# Reading an antibody interface on a bacterial thioesterase

This antibody Fv covers a patch on a thioesterase from Alphaproteobacteria made of two helical stretches, the loops that follow them and a bit of strand. One helix offers mostly nonpolar side chains, while the other carries charged ones.

Target sequence: MKNDPRRRELANYHWSAAMETRFADMDVNGHLNNVAIARFFEETRIRFNWALFAGALEGRPRFLVGHVAVDYLAEGRYPAPVTMAYALAEIGRSSFRSAKAMFQDGRCIALCDTVLVHRGESGAAPLPEALRERLEPLLLKG

Starting Fv: VH: QVQLVQSGAEVKKPGASVKVSCKASGYTFTDHELNWVRQAPGQGLEWMGEIDPEDGGAYYDEKFQGRVTMTRDTSISTAYMELSRLRSDDTAVYYCARGIVADKYKRQYWGQGTTVTVSS VL: DIQMTQSPSFLSASVGDRVTITCRASQSITKFVAWYQQKPEKAPKRLIYKASKLSSGVPSRFSGSGSGTEFTLTISSLQPEDFATYYCQQNLLLPRTFGQGTKLEIK

The two are predicted to dock like this:
């Protein structure tokens, strides 16, 4: 994550959203706390899933979070908003790994990878082809 | 058999709000997302937002954030779009539509349109 | 947001002509584009989905092609009822952005 310079450039991502920060997001040192940053990344995943899946797939495929990693690169602050960015890092047989980033004031302040594993009736199952088709154009640029 | 019937034309003053309804029939209302699209006179189509009638979750185009609210009442199979702090450039025909992200098994249906006029 | 740019904005043609309208996406959407026809004072009607698939009840003179960022709607032999405004729309991601439209007029 942090050693890939492509991850720190907003232009390499395919989807982004501005999110407001709140006073409650700060720790006692006056910085956005690590738990708040993780919550922003989870919100990003949820909004992106709406953006990608809404009306597009038959049924509702089920996923479990298999792995989450966060790199904290710089300190963030209230009240400036953050820009959250989303792309795919990797698309596997039964899973995919998201490449997410948080920007504030033009500076990349955090990175997050999340692995989502598709669940069928008896465990992990191949990604539905309709979903794979929608994920492919979203691989991180560069 | 599937129908989307919208409320009638509205005339509003700048600063007011308008709430357009879209009554669905001929299908299970909660099974399909509804979209709102507007068109100003002589202009192109402008996508405004989408609501999932099952849970009421809505997604808005950024240009309407803070002014638009999309809701539904599942007991009467009706969706609503409310636009606040109206300006003269909000004058348009407003459409509800089902099946915007259609696959081969889903037909697309549009309401008849609701003309909203904002004039001082 | 994914931006969709159509060309031309206006097109004059005669009945029987072959017409081509193009649409460019600001990023790859692979095949996730739809094409719409709208007649004056009517709601839009979808003609094409997934770049090349014909919607139910749409005449076979309409066809779509393209992948990635460049897409084309073709009308092989114009009929009188085909004079309308045409829009492309991406539907890979929300918001479901429309192109600015192409008005097709009788010559």
């Amino acid at each position: 994550m942090k050693n890939d310079p492509r991850r720190r450039e907003l232009a390499n991502y395919h989807w982004s959203a501005a999110m407001e920060t709140r006073f409650a997001d700060m720790d006692v040192n006056g910085h956005l706390n690590n738990v708040a940053i993780a919550r922003f990344f989870e919100e990003t995943r949820i909004r992106f899933n709406w953006a990608l899946f809404a009306g597009a797939l038959e049924g509702r495929p089920r996923f479990l979070v298999g792995h989450v990693a966060v790199d904290y690169l710089a300190e963030g602050r209230y009240p400036a908003p953050v820009t959250m960015a989303y792309a795919l890092a990797e698309i596997g047989r039964s899973s995919f790994r998201s490449a997410k980033a948080m920007f504030q004031d033009g500076r990349c302040i955090a990175l997050c990878d999340t692995v989502l594993v598709h669940r069928g009736e008896s465990g992990a199952a191949p990604l539905p082809e309709a979903l794979r088709e929608r994920l492919e154009p979203l691989l991180l640029k560069g | 058999q599937v129908q989307l019937v919208q409320s009638g034309a509205e005339v509003k003053k700048p600063g007011a709000s308008v709430k357009v309804s879209c009554k669905a029939s001929g299908y299970t209302f909660t099974d399909h997302e509804l979209n709102w699209v507007r068109q100003a006179p002589g202009q192109g189509l402008e996508w405004m937002g989408e609501i999932d009638p099952e849970d009421g979750g809505a997604y808005y185009d950024e240009k309407f954030q803070g002014r638009v609210t999309m809701t539904r009442d599942t007991s009467i199979s009706t969706a609503y779009m409310e636009l606040s702090r109206l300006r003269s450039d909000d004058t348009a025909v407003y459409y509800c539509a089902r099946g915007i992200v259609a696959d081969k098994y889903k037909r697309q249906y549009w309401g008849q349109g609701t003309t909203v006029t904002v004039s001082s | 947001d994914i931006q969709m740019t159509q060309s031309p904005s206006f097109l004059s043609a005669s009945v029987g002509d072959r017409v081509t309208i193009t649409c460019r996406a600001s990023q790859s959407i692979t095949k996730f584009v739809a094409w719409y026809q709208q007649k004056p004072e009517k709601a839009p009607k979808r003609l094409i989905y997934k770049a090349s698939k014909l919607s139910s009840g749409v005449p076979s003179r309409f066809s779509g092609s393209g992948s990635g960022t460049e897409f084309t709607l073709t009308i092989s032999s114009l009929q009188p009822e085909d004079f309308a405004t045409y829009y492309c729309q991406q539907n890979l991601l929300l918001p479901r952005t429309f192109g600015q439209g192409t008005k097709l007029e009788i010559k």

All structures and binding outcomes here are computed, not measured in a lab. Numbering runs sequentially along each chain rather than following an antibody scheme. Each trial is made from, and compared with, the best design so far, which I call the baseline.

## Trial 1: heavy-chain E33R

With heavy-chain E33R in place, predicted binding is stronger than for the starting design. Heavy-chain Glu33 hydrogen-bonds to the backbone of target Gly55, whereas the arginine lies against target Ala54 and Gly55. Heavy-chain Glu54 also settles against target Arg60. Covering these small loop residues seems to outweigh putting another positive charge near Arg60. The swap is kept.

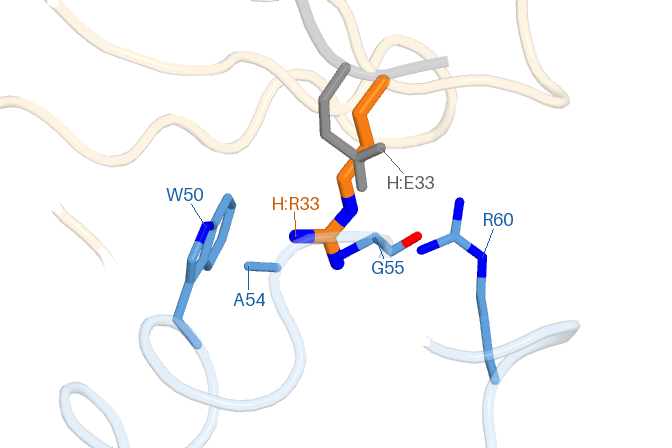
Heavy-chain E33R, with the old side chain in gray, the new one in orange, and target Trp50, Ala54, Gly55 and Arg60 in blue. Each close-up shows one of several predicted models, with close polar atoms joined by dashes; the text goes by what most predictions agree on, which may be fewer bonds.

## Trial 2: heavy-chain E50D and E54A, light-chain Q27Y

The variant with heavy-chain E50D and E54A plus light-chain Q27Y looks like a worse binder than the baseline in the prediction. Shortening heavy-chain Glu50 loses a hydrogen bond to target Trp50, and alanine at heavy-chain 54 gives up both packing and a salt bridge with target Arg60. Light-chain Tyr27 rests on target His14 and bonds to its backbone. The lost polar contacts are the likely cost, though no swap is isolated. The baseline stays.

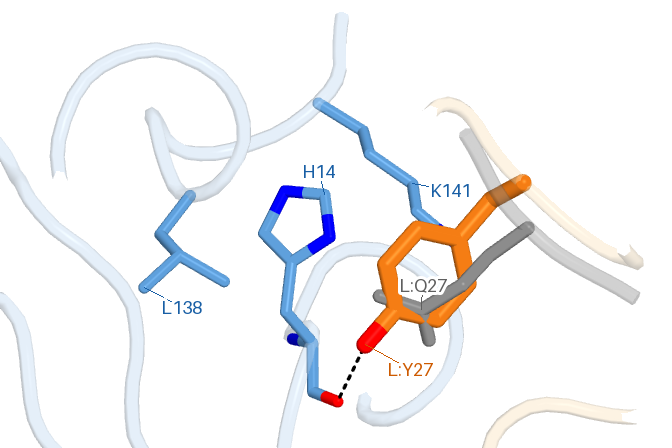
Light-chain Q27Y with target His14, Leu138 and Lys141.

## Trial 3: light-chain F32N and N91W

The modelled interface for light-chain F32N with N91W is likely worse than the baseline's. Light-chain Phe32 lies across target Glu133 and Arg134, but asparagine only grazes Arg134. Light-chain Trp91 packs against that arginine in place of a backbone hydrogen bond, and light-chain Leu94 loses its backbone bond to target Ala51. New hydrogen bonds elsewhere apparently fail to compensate, and neither swap is kept.

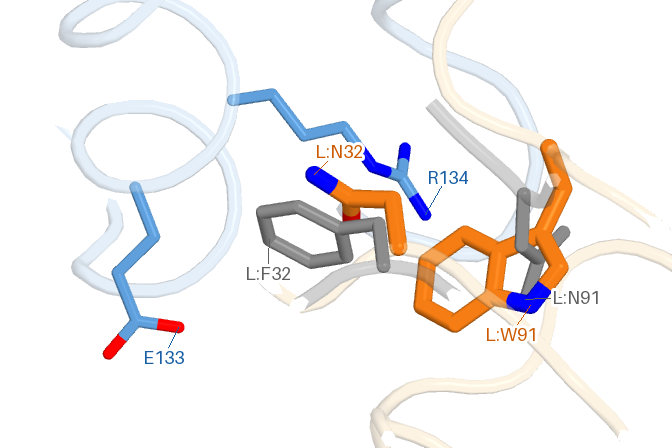
Light-chain F32N and N91W with target Glu133 and Arg134.

## Trial 4: heavy-chain R33Y and A58T, light-chain T30S

With heavy-chain R33Y and A58T and light-chain T30S, the Fv is predicted to outbind the baseline. Heavy-chain Tyr33 covers target Ala54 and Gly55 as arginine does, but without a positive charge beside target Arg60. Like their predecessors, heavy-chain Thr58 brushes target Trp50 and light-chain Ser30 sits on target Pro137. Relief of repulsion is a plausible explanation, but the three swaps arrive together, and all carry forward.

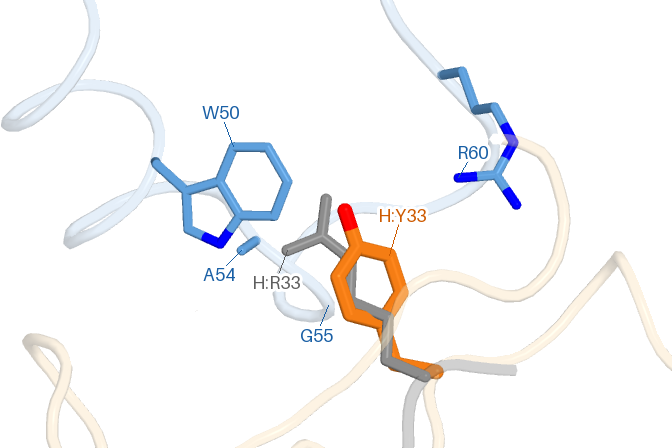
Heavy-chain R33Y with target Trp50, Ala54, Gly55 and Arg60.

## Trial 5: heavy-chain Y59D

Next to the baseline, the heavy-chain Y59D variant is expected to bind worse. The tyrosine packs against target Trp50, while aspartate hardly reaches it. Target Arg60 also loses its links to heavy-chain Thr30 and Glu54, gaining a salt bridge to heavy-chain Asp55. A short, charged side chain probably makes a poor neighbor for the indole ring, so tyrosine stays.

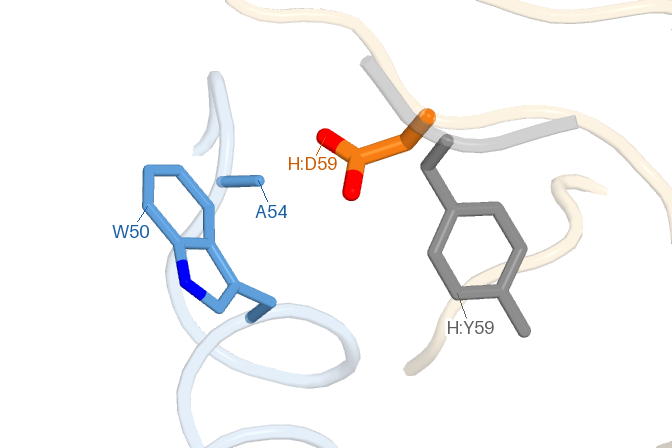
Heavy-chain Y59D with target Trp50 and Ala54.

## Trial 6: light-chain F32I, L92Y and L94N

With light-chain F32I, L92Y and L94N in place, computed binding is far weaker than for the baseline. Light-chain Ile32 keeps target Arg134 but loses Glu133, and light-chain Asn94 trades packing on target Trp50 for a bond to its backbone. Light-chain Tyr92 actually adds contacts, including target Leu52 and Leu138. Burying a polar amide where leucine sat may be costly, but the contacts don't explain so large a drop. All three are discarded.

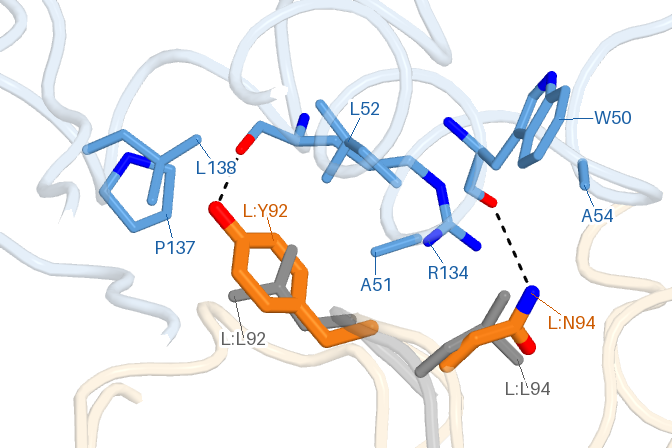
Light-chain L92Y and L94N with target residues including Trp50, Ala51, Arg134 and Pro137.

## Trial 7: heavy-chain D103H

As modelled, the heavy-chain D103H variant looks like neither a better nor a worse binder than the baseline. Neither side chain holds a lasting contact with the target, which probably explains why losing the negative charge matters so little. The baseline keeps aspartate.

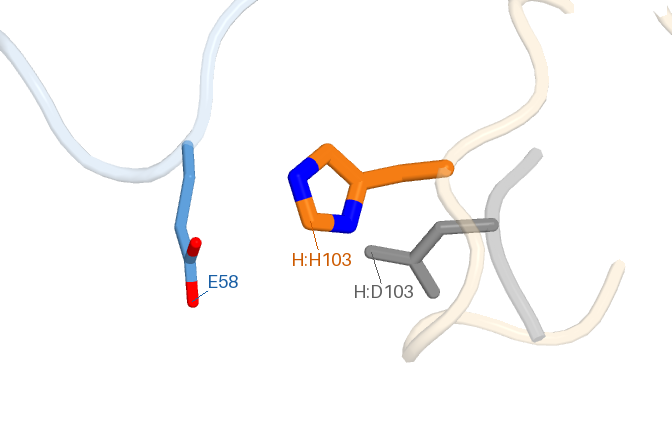
Heavy-chain D103H with target Glu58.

## Trial 8: heavy-chain Y59W and D103E

The predicted interface for heavy-chain Y59W with D103E is likely better than the baseline's. Where heavy-chain Tyr59 meets only target Trp50, tryptophan spreads over Arg47, Trp50 and Ala51. Heavy-chain 103 still has no stable partner. The broader ring is the visible candidate for the gain, although it is not tested alone. Both swaps join the baseline.

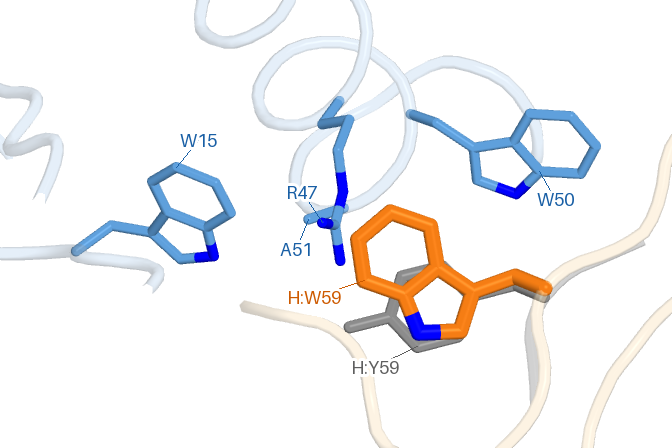
Heavy-chain Y59W with target Trp15, Arg47, Trp50 and Ala51.

## Trial 9: heavy-chain A102S, light-chain R96W

With heavy-chain A102S and light-chain R96W, the Fv is predicted to underperform the baseline. Replacing light-chain Arg96 removes a positive charge near target Arg134, but the tryptophan only skims target Ala51, Leu52, Ala54 and Arg134, and light-chain Leu92 comes off Leu52. Heavy-chain 102 stays out of steady contact. The bulky ring may disturb its neighbors without seating itself. Neither swap is retained.

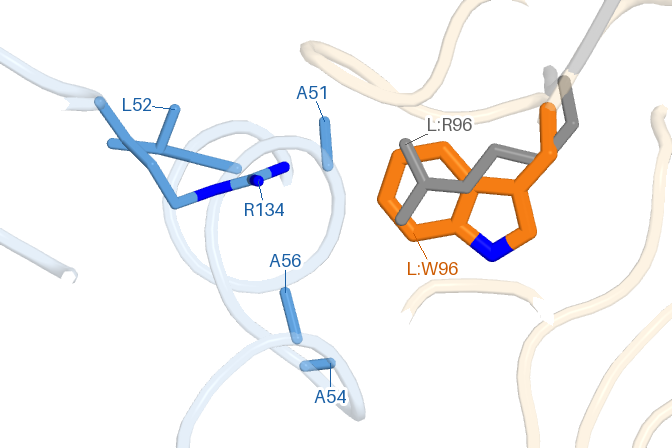
Light-chain R96W with target Ala51, Leu52, Ala54, Ala56 and Arg134.

## Trial 10: heavy-chain Y33S and W59V

Next to the baseline, the variant with heavy-chain Y33S and W59V is computed to bind far worse. The two rings together cover target Arg47, Trp50, Ala51, Ala54 and Gly55, and their small replacements leave just a faint touch on Ala54. Target Arg60 also loses its bonds to heavy-chain Thr30 and Glu54. Stripping this much packing probably drives the drop, and the baseline stands.

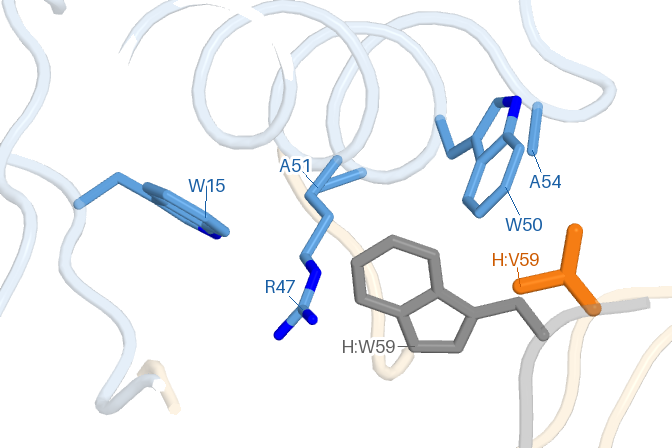
Heavy-chain W59V with target Trp15, Arg47, Trp50, Ala51 and Ala54.

## Trial 11: heavy-chain A102M, light-chain K31Y

With heavy-chain A102M and light-chain K31Y in place, predicted binding is much weaker than for the baseline. Heavy-chain Met102 reaches target Gly55, Ala56 and Leu57, which alanine does not. Light-chain Tyr31 turns a glancing contact with target Glu133 into packing and a hydrogen bond. Only the bond from heavy-chain Thr30 to target Arg60 disappears, so the contacts leave the result largely unexplained. Crowding the loop or removing a positive charge near Glu133 might contribute. Both swaps are dropped.

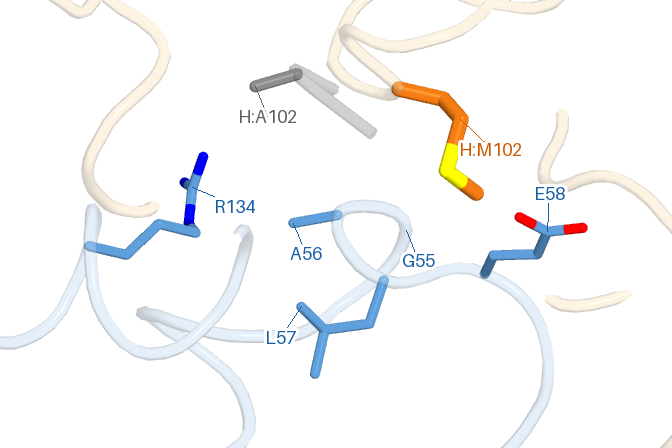
Heavy-chain A102M with target Gly55, Ala56, Leu57, Glu58 and Arg134.

## Trial 12: heavy-chain W59Y, light-chain N91T, L93F and R96Y

The variant combining heavy-chain W59Y with light-chain N91T, L93F and R96Y looks like a better binder than the baseline in the prediction. Light-chain Phe93 keeps leucine's contacts with target Trp15, Ala51 and Leu52 and adds Phe48 and Leu138. Light-chain Tyr96 touches the target only lightly but removes the like charge near target Arg134, and light-chain Thr91 preserves the backbone bond to that residue.

Meanwhile, heavy-chain 59 loses its packing, and light-chain Leu92 stops packing against target Arg134 and Pro137. Fuller nonpolar contact and less repulsion may outweigh these losses, but the credit cannot be divided. All four swaps carry forward.

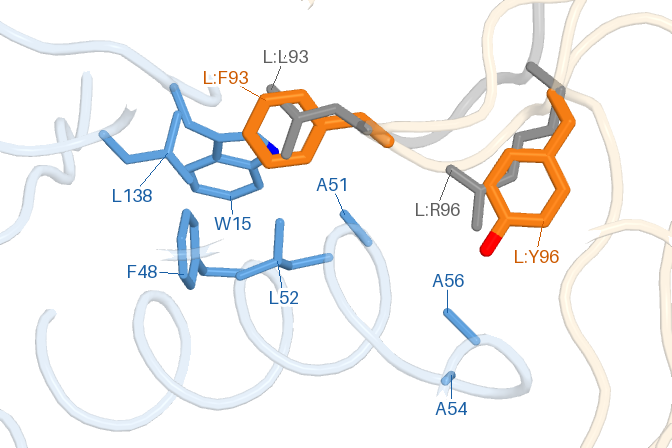
Light-chain L93F and R96Y with target residues including Trp15, Phe48, Leu52 and Leu138.

## Trial 13: heavy-chain V101T, light-chain F93L

The computed interface for heavy-chain V101T with light-chain F93L is likely on a par with the baseline's. Heavy-chain Thr101 sits on target Ala56 just as the similarly shaped valine does. Light-chain Leu93 loses target Trp15 and Phe48 but holds Ala51, Leu52 and Leu138, while the heavy chain gains contacts with target Trp50. This cautions against crediting phenylalanine alone for the previous gain. The baseline is unchanged.

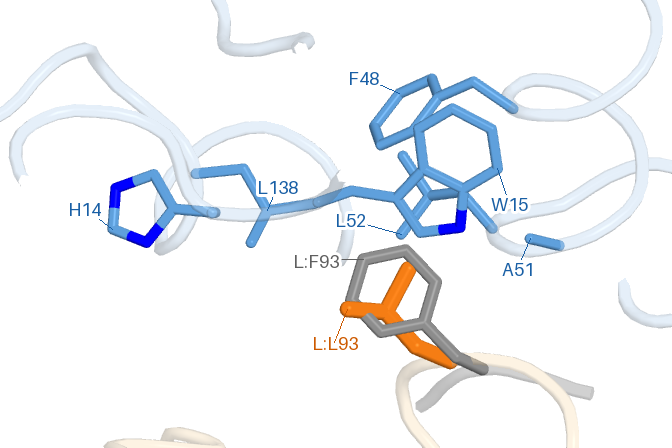
Light-chain F93L with target residues including Trp15, Phe48, Ala51, Leu52 and Leu138.

## Trial 14: heavy-chain Y33T, light-chain L92D

With heavy-chain Y33T and light-chain L92D, the Fv is predicted to fall far short of the baseline. In the baseline, heavy-chain Tyr33 covers target Ala54 and Gly55, and light-chain Leu92 leans on target Leu52 while its backbone bonds to Arg134. The variant cannot be placed reliably on the target, so its contacts are unknown. Losing a ring and putting a charge by a nonpolar patch could both hurt. Neither swap is kept.

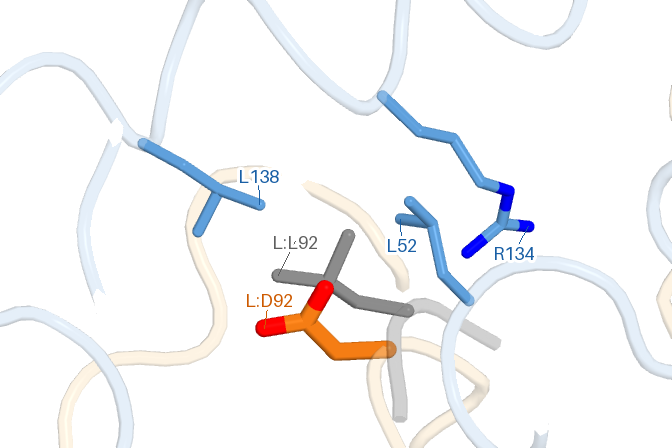
Light-chain L92D with target Leu52, Arg134 and Leu138.

## What this target wants from a binder

The best design is the one from trial 12, predicted to bind far better than the start. It carries heavy-chain E33Y, A58T and D103E and light-chain T30S, N91T, L93F and R96Y.

Final Fv: VH: QVQLVQSGAEVKKPGASVKVSCKASGYTFTDHYLNWVRQAPGQGLEWMGEIDPEDGGTYYDEKFQGRVTMTRDTSISTAYMELSRLRSDDTAVYYCARGIVAEKYKRQYWGQGTTVTVSS VL: DIQMTQSPSFLSASVGDRVTITCRASQSISKFVAWYQQKPEKAPKRLIYKASKLSSGVPSRFSGSGSGTEFTLTISSLQPEDFATYYCQQTLFLPYTFGQGTKLEIK

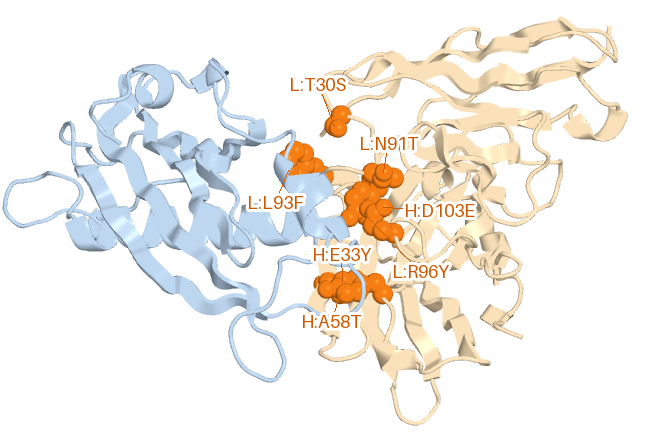
The final complex, with the target in pale blue, the binder in pale orange and the side chains that differ from the start as orange spheres.

On the heavy chain, the predictions favor a large side chain at position 33, preferably uncharged tyrosine, over target Ala54 and Gly55. Acidic heavy-chain Asp52 and Glu54 pair with target Arg60. Heavy-chain 59 is aromatic in every favored design, even though it makes no steady contact in the final one.

On the light chain, they favor nonpolar residues at 92 to 94 against target Ala51 and Leu52, with phenylalanine or leucine at light-chain 93. Backbone hydrogen bonds tie this loop to target Ala51 and Arg134. Light-chain Phe32 covers target Glu133 and Arg134, and light-chain Lys31 and Lys50 form salt bridges with Glu133. At light-chain 96, tyrosine belongs to a favored combination and tryptophan to a disfavored one.

The predictions argue against small residues at heavy-chain 33 and 59, trimming the heavy-chain acids, and polar replacements for light-chain Leu92 and Leu94. Most of that evidence comes from grouped swaps. They also warn against adding bulk just to gain contacts, since some variants that touch more of the target are among those with the largest predicted losses.